The target was the PTS system fructose-specific EIIABC component from bacteria.

Target sequence: MRIIDLLDERAIDLELKSMTKADVIRELAGLLEKAEKLNSIEDFLEAVFKREKHSTTGIGYSIAIPHGKSRGVKHPAIAFGRSLEGIDFDSLDGKKAKLFFMIGVPEESHNEHLKVLSRLSRMLIHDDVRTELMKADSKKQVMEVIRKRDS

Starting minibinder sequence: MTVEEVKRKMEALARRHPDAELSDEDKREFLRLADEELDDLEDPEDVFELMVMYSDLMGPGAKEPIRRLRRRYEEQ

Predicted complex (target, then binder):
Amino acid sequence: MRIIDLLDERAIDLELKSMTKADVIRELAGLLEKAEKLNSIEDFLEAVFKREKHSTTGIGYSIAIPHGKSRGVKHPAIAFGRSLEGIDFDSLDGKKAKLFFMIGVPEESHNEHLKVLSRLSRMLIHDDVRTELMKADSKKQVMEVIRKRDS
Amino acid sequence: MTVEEVKRKMEALARRHPDAELSDEDKREFLRLADEELDDLEDPEDVFELMVMYSDLMGPGAKEPIRRLRRRYEEQ
Repeated sequence: MRIIDLLDERAIDLELKSMTKADVIRELAGLLEKAEKLNSIEDFLEAVFKREKHSTTGIGYSIAIPHGKSRGVKHPAIAFGRSLEGIDFDSLDGKKAKLFFMIGVPEESHNEHLKVLSRLSRMLIHDDVRTELMKADSKKQVMEVIRKRDS
Repeated sequence: MTVEEVKRKMEALARRHPDAELSDEDKREFLRLADEELDDLEDPEDVFELMVMYSDLMGPGAKEPIRRLRRRYEEQ
């Protein structure tokens, strides 16, 4: 399952408005709701916050990957959000997060989110990929960067 | 042990605990496996992938192993 197959253009936001960790998580979940990927945003958010309380998903290199497994998710899906100024996400390298990939998977999944995390991490470690995502001027450009690099 | 074998074991541990934090015994085993494979990892994709998997599976106990993985990647 490729990252591009999980990413809907309706769930892409190139300029997140949130200023806090909790608010950006809510804003990203709102993108999945707008893309009609959720049965219940409340159930999904509960799962995401529970996971995030466990340990931060701000993994460094300006990347955060908030995620949850929940009955509130219809289909496996990804939301992409960008903050040009960065948001304090309690990241492991002590720096702000700017590129956000929120992953939602249904309750019946058998840890399929780990496969998605694996593919994302292998793509996002590359500085040129992160730079292209920061420079993207359209949702289509985001999709093209991901499509080209999603192996 | 190969990187793929470590990844397979990490996935198996995650399947045993789909909704819960790993037990203390499983956490110790996970750290032991990671320490043995960290010295053999040269591919930055594998290092970063393991760092992400550690964060997902280990919770607060993941800070030091992740710090070690990040240092290795940055020293490439």

All structures and binding changes described here were predicted by computation, not observed in experiments.

## Variant 1: position 63

Mutating the binder's lysine 63 to arginine scored about level with the starting design, which was kept. Neither design could be placed on the target with confidence, so there were no reliable contacts to compare for this helix 4 position.

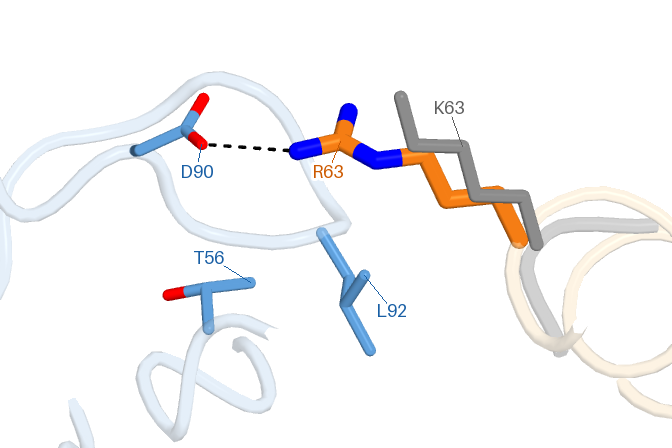
Lysine 63 to arginine, with the old side chain in gray, the new one in orange, and target Thr56, Asp90 and Leu92 in blue. These views use one predicted model apiece and draw its polar contacts as dashes; the text counts only contacts that most of the models share.

## Variant 2: position 56

Aspartate 56 to arginine, in binder helix 3, was expected to hurt. The mutation reversed a charge and lengthened the side chain, but with the binding mode uncertain both before and after, no particular contact could be blamed.

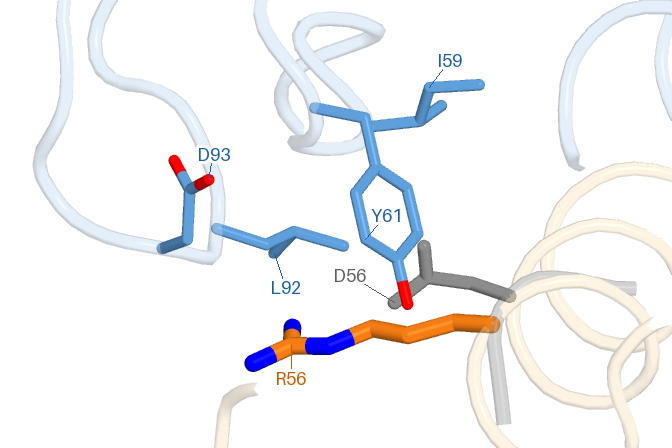
Aspartate 56 to arginine, with the old binder overlaid on the new pose beside target Ile59, Tyr61, Leu92 and Asp93.

## Variant 3: position 70

With arginine 70 mutated to proline, the binder scored below the starting design. Its placement remained uncertain. Proline lacks the backbone amide hydrogen that helices rely on, so it may have disturbed helix 4.

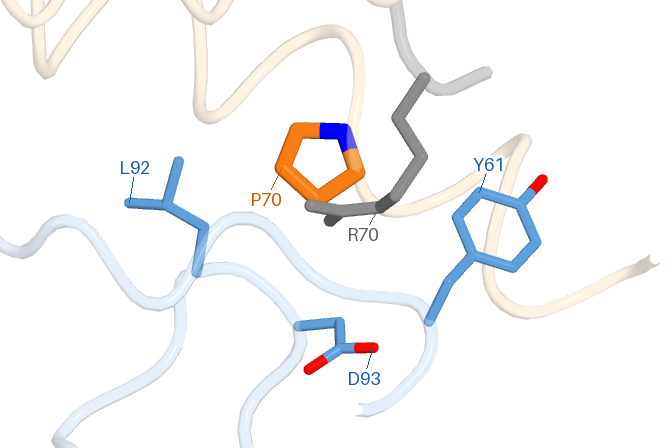
Arginine 70 to proline, shown with target Tyr61, Leu92 and Asp93.

## Variant 4: positions 46, 48 and 58

Aspartate 46 to alanine, phenylalanine 48 to arginine and methionine 58 to leucine together scored below the starting design. All three lay in binder helix 3. No dependable complex emerged, and their separate effects could not be told apart.

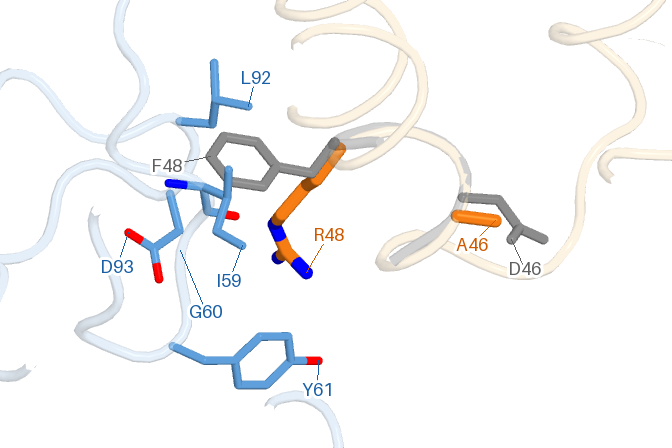
Phenylalanine 48 to arginine and aspartate 46 to alanine, with the old binder overlaid on the new pose near target Ile59, Tyr61 and Leu92.

## Variant 5: position 56

Aspartate 56 to glutamate was expected to help, and this variant became the best design so far. The binder now had a well-defined position on the target. From helix 3, its Glu56 formed a salt bridge with target Arg51 and hydrogen bonds to His67 and His113, while lying against Arg51, His67, Leu114 and Leu117.

Glutamate carries the same charge as aspartate but is one methylene longer, which probably let it reach these polar partners past the leucines. A site that favors a long acid would also fit the poor result with arginine.

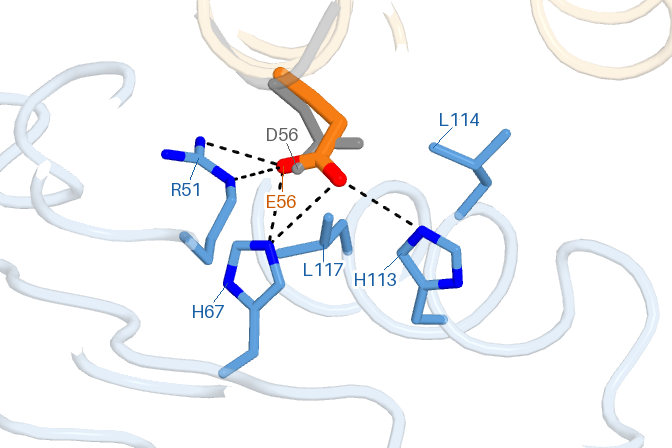
Aspartate 56 to glutamate among target Arg51, His67, His113, Leu114 and Leu117.

## Variant 6: position 49

Glutamate 49 to serine scored far below the best design so far. Binder Glu49, in helix 3, had rested against target Ser118 and Arg122, with a hydrogen bond to the first and a salt bridge to the second. With serine, the complex was no longer reliably predicted. A short, neutral side chain presumably could not replace either the reach or the charge.

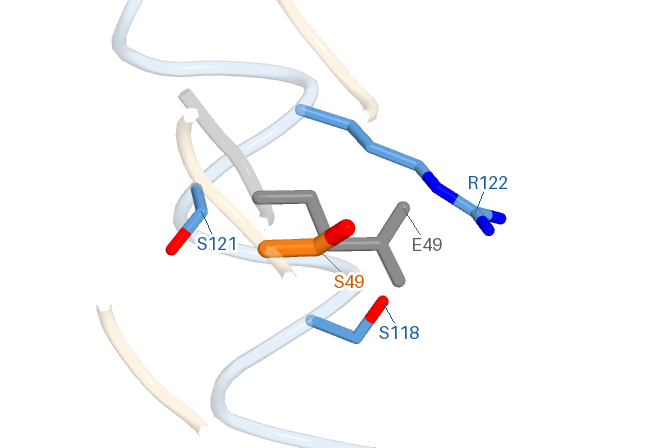
Glutamate 49 to serine beside target Ser118, Ser121 and Arg122.

## Variant 7: position 66

Isoleucine 66 to valine, in binder helix 4, made little predicted difference and was not kept. Both side chains made nonpolar contact with target Leu92, suggesting that isoleucine's extra carbon added little.

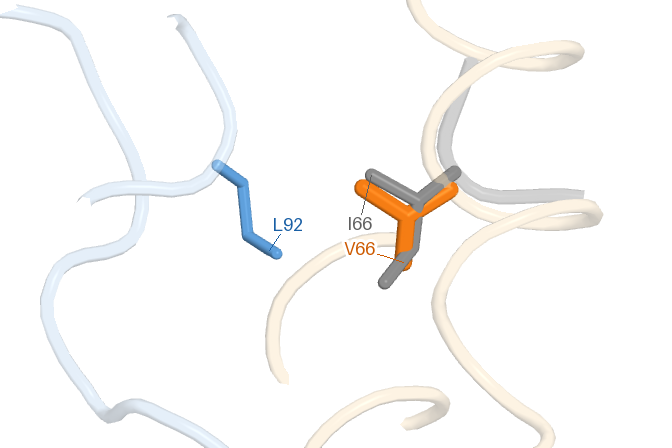
Isoleucine 66 to valine next to target Leu92.

## Variant 8: positions 55, 56 and 73

The combination of serine 55 to tyrosine, glutamate 56 to serine and tyrosine 73 to leucine was expected to hurt. Beforehand, binder Ser55 had made a backbone hydrogen bond to the target's own Ser55, binder Glu56 had paired with target Arg51, and binder Tyr73 had grazed target Tyr61. Afterwards the binder's placement was uncertain. Losing the glutamate was a plausible cause, although this variant did not isolate it.

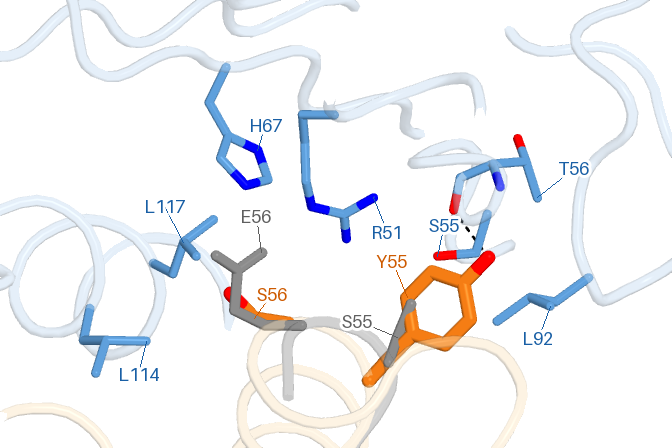
Glutamate 56 to serine and serine 55 to tyrosine, with target residues including Arg51, Ser55 and His67.

## Variant 9: position 59

Mutating glycine 59 to glutamine was expected to hurt badly. Binder Gly59, in the loop between helices 3 and 4, had only brushed target His54 and Ser55, yet the variant had no clear binding mode. Such light contacts did not explain so large a loss. The turn may have needed glycine's backbone flexibility, or lacked room for a side chain.

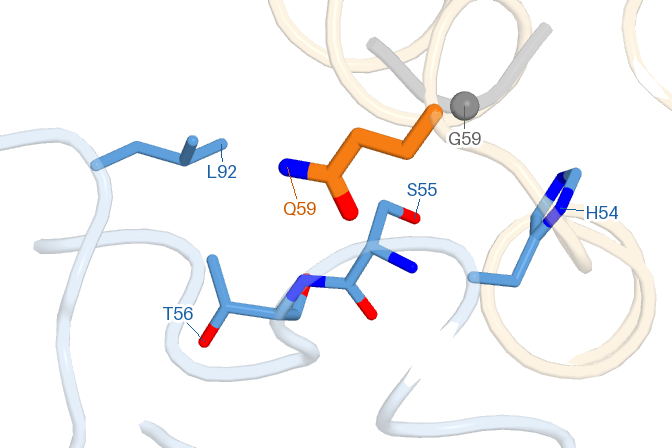
Glycine 59 to glutamine, with the variant overlaid on the earlier pose near target His54, Ser55, Thr56 and Leu92.

## Variant 10: positions 38, 56 and 58

A variant carrying leucine 38 to phenylalanine, glutamate 56 to alanine and methionine 58 to isoleucine scored below the best design so far. It could not be positioned reliably. Binder Leu38, in helix 2, had made no consistent contact, and Met58 had only skimmed target His54. Removing the Glu56 salt bridge and hydrogen bonds was thus the likeliest explanation, though the other mutations may have contributed.

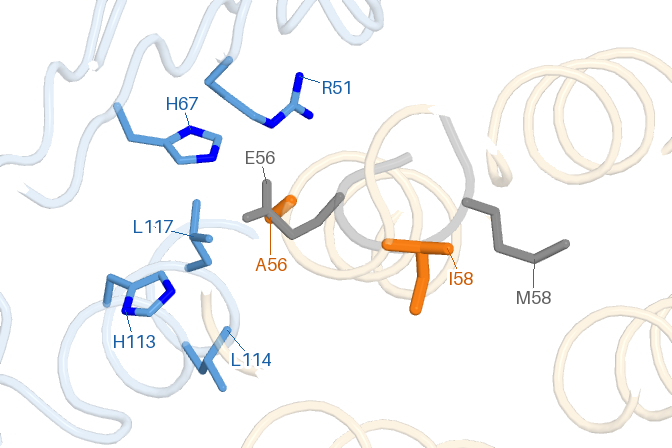
Glutamate 56 to alanine and methionine 58 to isoleucine, with target residues including Arg51, His67 and His113.

## Variant 11: position 55

Serine 55 to asparagine scored above the best design so far and was carried forward. This helix 3 residue kept its backbone hydrogen bond to target Ser55, and added hydrogen bonds to that serine and to the backbone of target Thr56. The longer amide, which can both donate and accept, seemed well suited to this target loop.

Elsewhere, binder Met51 gained contact with target Ile59, and binder Arg70 hydrogen-bonded to the backbone of target Leu92. Binder Val52 and Ile66 lost their packing against target Leu117 and Leu92, respectively.

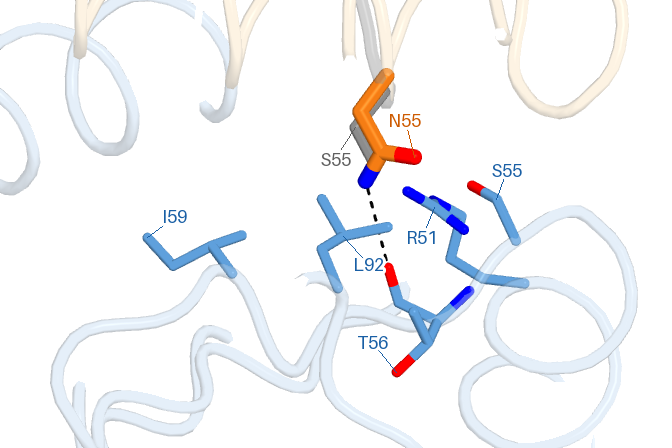
Serine 55 to asparagine among target Arg51, Ser55, Thr56, Ile59 and Leu92.

## Variant 12: positions 20, 63 and 73

Together, alanine 20 to leucine, lysine 63 to arginine and tyrosine 73 to leucine were expected to help, and all three were kept. In a binder loop, Leu20 reached target Asn111 and Leu114, where alanine had made no lasting contact. Position 63 had no regular partner before or after. In helix 4, Leu73 retained the tyrosine's contact with target Tyr61 but not with Ile125, and binder Leu57 lost its contact with target Leu114. The gain could not be assigned to one mutation from this variant alone.

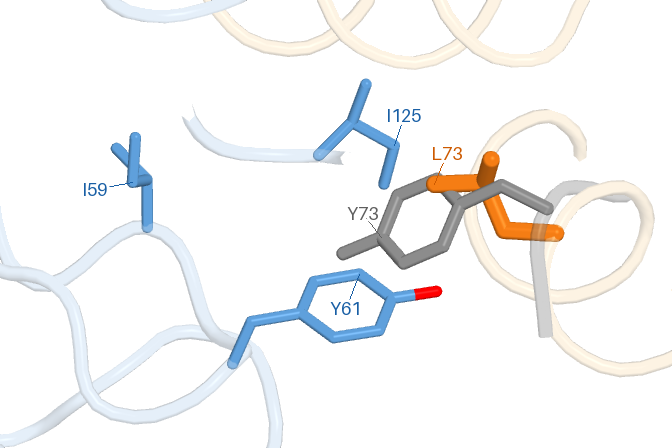
Tyrosine 73 to leucine near target Ile59, Tyr61 and Ile125.

## Variant 13: position 73

Leucine 73 to phenylalanine scored below the best design so far. The ring lay against both target Tyr61 and Ile125, whereas leucine had met only Tyr61, so the contacts did not account for the result. A larger, flat side chain may have fitted less comfortably despite touching more of the target.

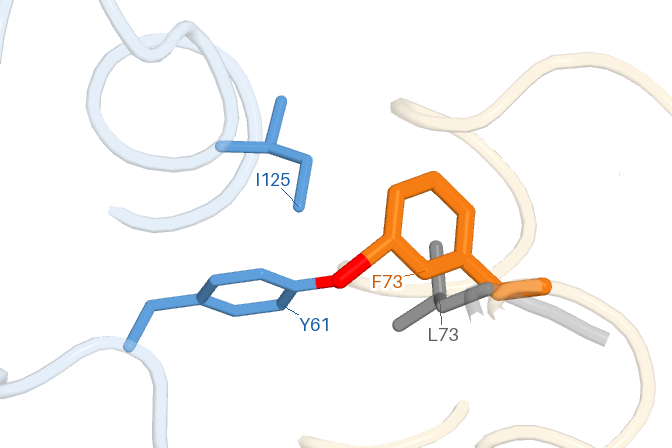
Leucine 73 to phenylalanine beside target Tyr61 and Ile125.

## Variant 14: position 30

With phenylalanine 30 mutated to leucine, the binder scored above the best design so far and replaced it. Neither residue, in helix 2, made a persistent contact with the target. Any benefit was presumably indirect, perhaps through the packing of the binder's own helices.

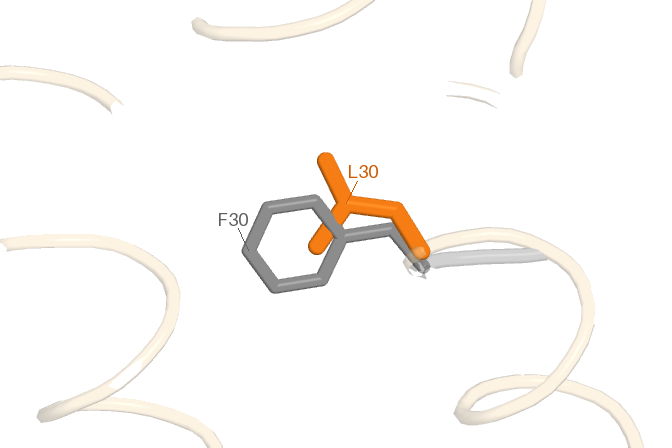
Phenylalanine 30 to leucine, with no target residue close enough to be drawn.

## Variant 15: positions 14, 48 and 66

Alanine 14 to glycine, phenylalanine 48 to alanine and isoleucine 66 to valine were jointly expected to hurt. Binder Phe48, in helix 3, had covered a largely hydrophobic target patch of Ile59, Tyr61, Ile63, Ser121 and Ile125. Alanine reached only Ser121 and Ile125. In helix 1, Gly14 lost alanine's faint contacts with target Asn111 and Leu114. Position 66 still grazed target Leu92, and binder Val52 regained contact with target Leu117.

Since valine 66 had been neutral earlier, uncovering the hydrophobic patch was a likely cause, but glycine could also have destabilized helix 1.

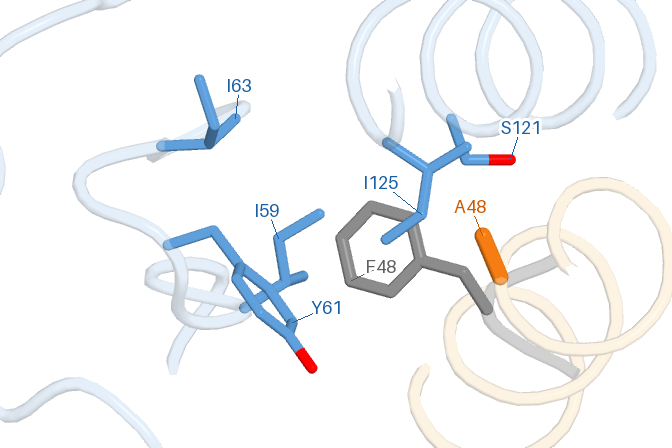
Phenylalanine 48 to alanine among target Ile59, Tyr61, Ile63, Ser121 and Ile125.

## Variant 16: position 15

Arginine 15 to glutamate was expected neither to help nor to hurt, and arginine stayed. This helix 1 position had no stable target contact with either residue, which probably explained why a charge reversal was tolerated.

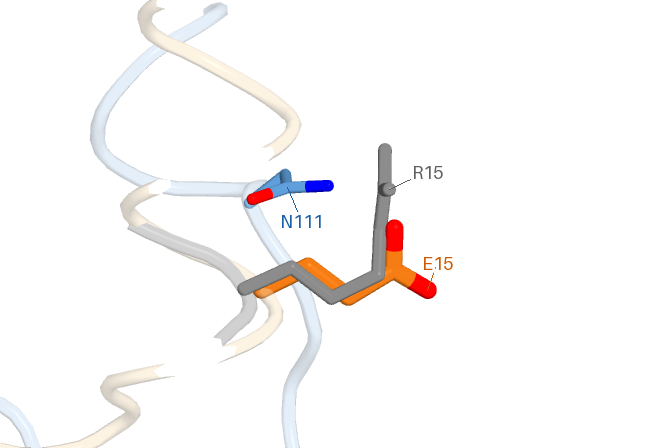
Arginine 15 to glutamate, shown with target Asn111.

## Variant 17: position 73

Mutating leucine 73 to tyrosine, the starting residue, scored below the best design so far. In that design, binder Leu73 rested against both target Tyr61 and Ile125, and the tyrosine held neither contact. Binder Arg70 also lost its packing against target Asp93, while binder Val52 gained contact with target Leu117. Taken with the phenylalanine result, this suggested that the site preferred a smaller aliphatic side chain to an aromatic ring.

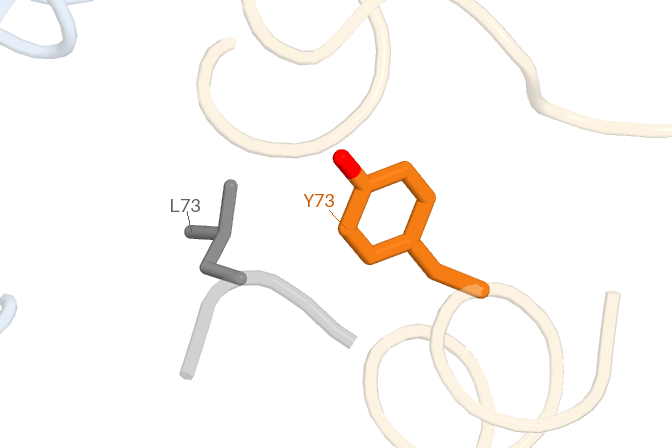
Leucine 73 to tyrosine, with the old binder overlaid on the new pose and no target residue near enough to be drawn.

## Variant 18: position 70

Arginine 70 to methionine was expected to hurt. From helix 4, methionine still lay against target Asp93 but lost arginine's hydrogen bond to the backbone of target Leu92. Binder Asn55 also lost a hydrogen bond to target Ser55. These losses apparently outweighed a new backbone hydrogen bond between binder Glu56 and target His54, and relief from the like charges of binder Lys7 and target Arg122 sitting close together.

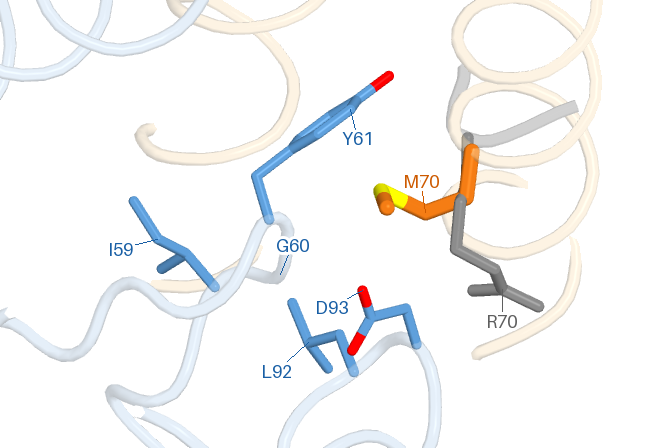
Arginine 70 to methionine, with target residues including Tyr61, Leu92 and Asp93.

## Variant 19: position 44

Proline 44 to lysine scored on a par with the best design so far and was not adopted. In binder helix 3, lysine made fuller contact with target Ile125 than proline had, but this brought no predicted advantage.

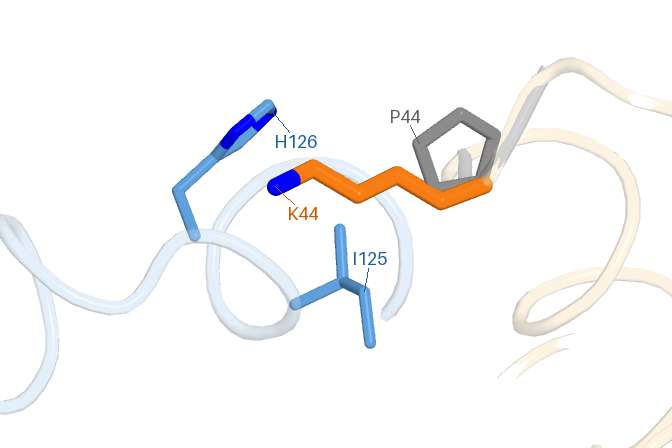
Proline 44 to lysine beside target Ile125 and His126.

## The final design and what the predictions favored

Variant 14 was the best overall and scored far above the starting design, with a confidently predicted interface. It carried alanine 20 to leucine, phenylalanine 30 to leucine, serine 55 to asparagine, aspartate 56 to glutamate, lysine 63 to arginine and tyrosine 73 to leucine.

Final sequence: MTVEEVKRKMEALARRHPDLELSDEDKRELLRLADEELDDLEDPEDVFELMVMYNELMGPGAREPIRRLRRRLEEQ

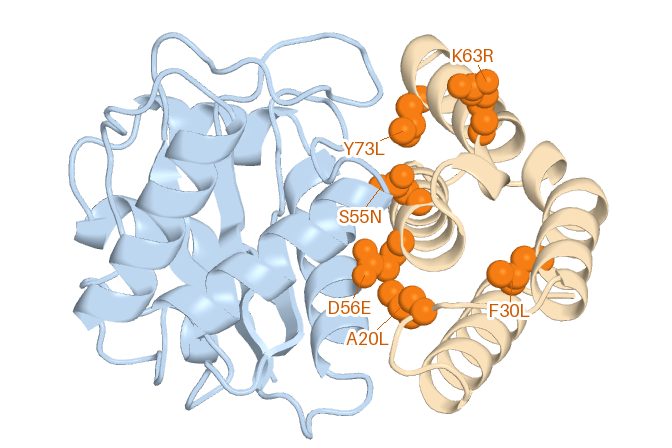
The whole final complex, with the target in pale blue, the binder in pale orange and the side chains that differ from the start as orange spheres.

The predictions favored an interface carried mainly by binder helix 3, with acidic side chains facing two target arginines. Position 56 called for glutamate, long enough to reach target Arg51 and His67, and position 49 for glutamate against target Ser118 and Arg122. Binder Glu45 and Asp46 also formed salt bridges with that arginine, though neither was tested alone.

Between these charged sites, the models placed binder Phe48 on the target's hydrophobic patch, with binder Met51 and Val52 against target Ile59. A large nonpolar residue at 48 appeared useful, but was only ever mutated alongside others. Single mutations supported asparagine at 55 for hydrogen bonds to target Ser55 and Thr56, arginine at 70 for the backbone of target Leu92, leucine at 73 against target Tyr61 and Ile125, and leucine at 30, away from the interface.

The predictions argued against shortening or removing the acids at binder positions 49 and 56, replacing Gly59 with a residue as large as glutamine, putting proline or methionine at 70, and placing an aromatic ring at 73.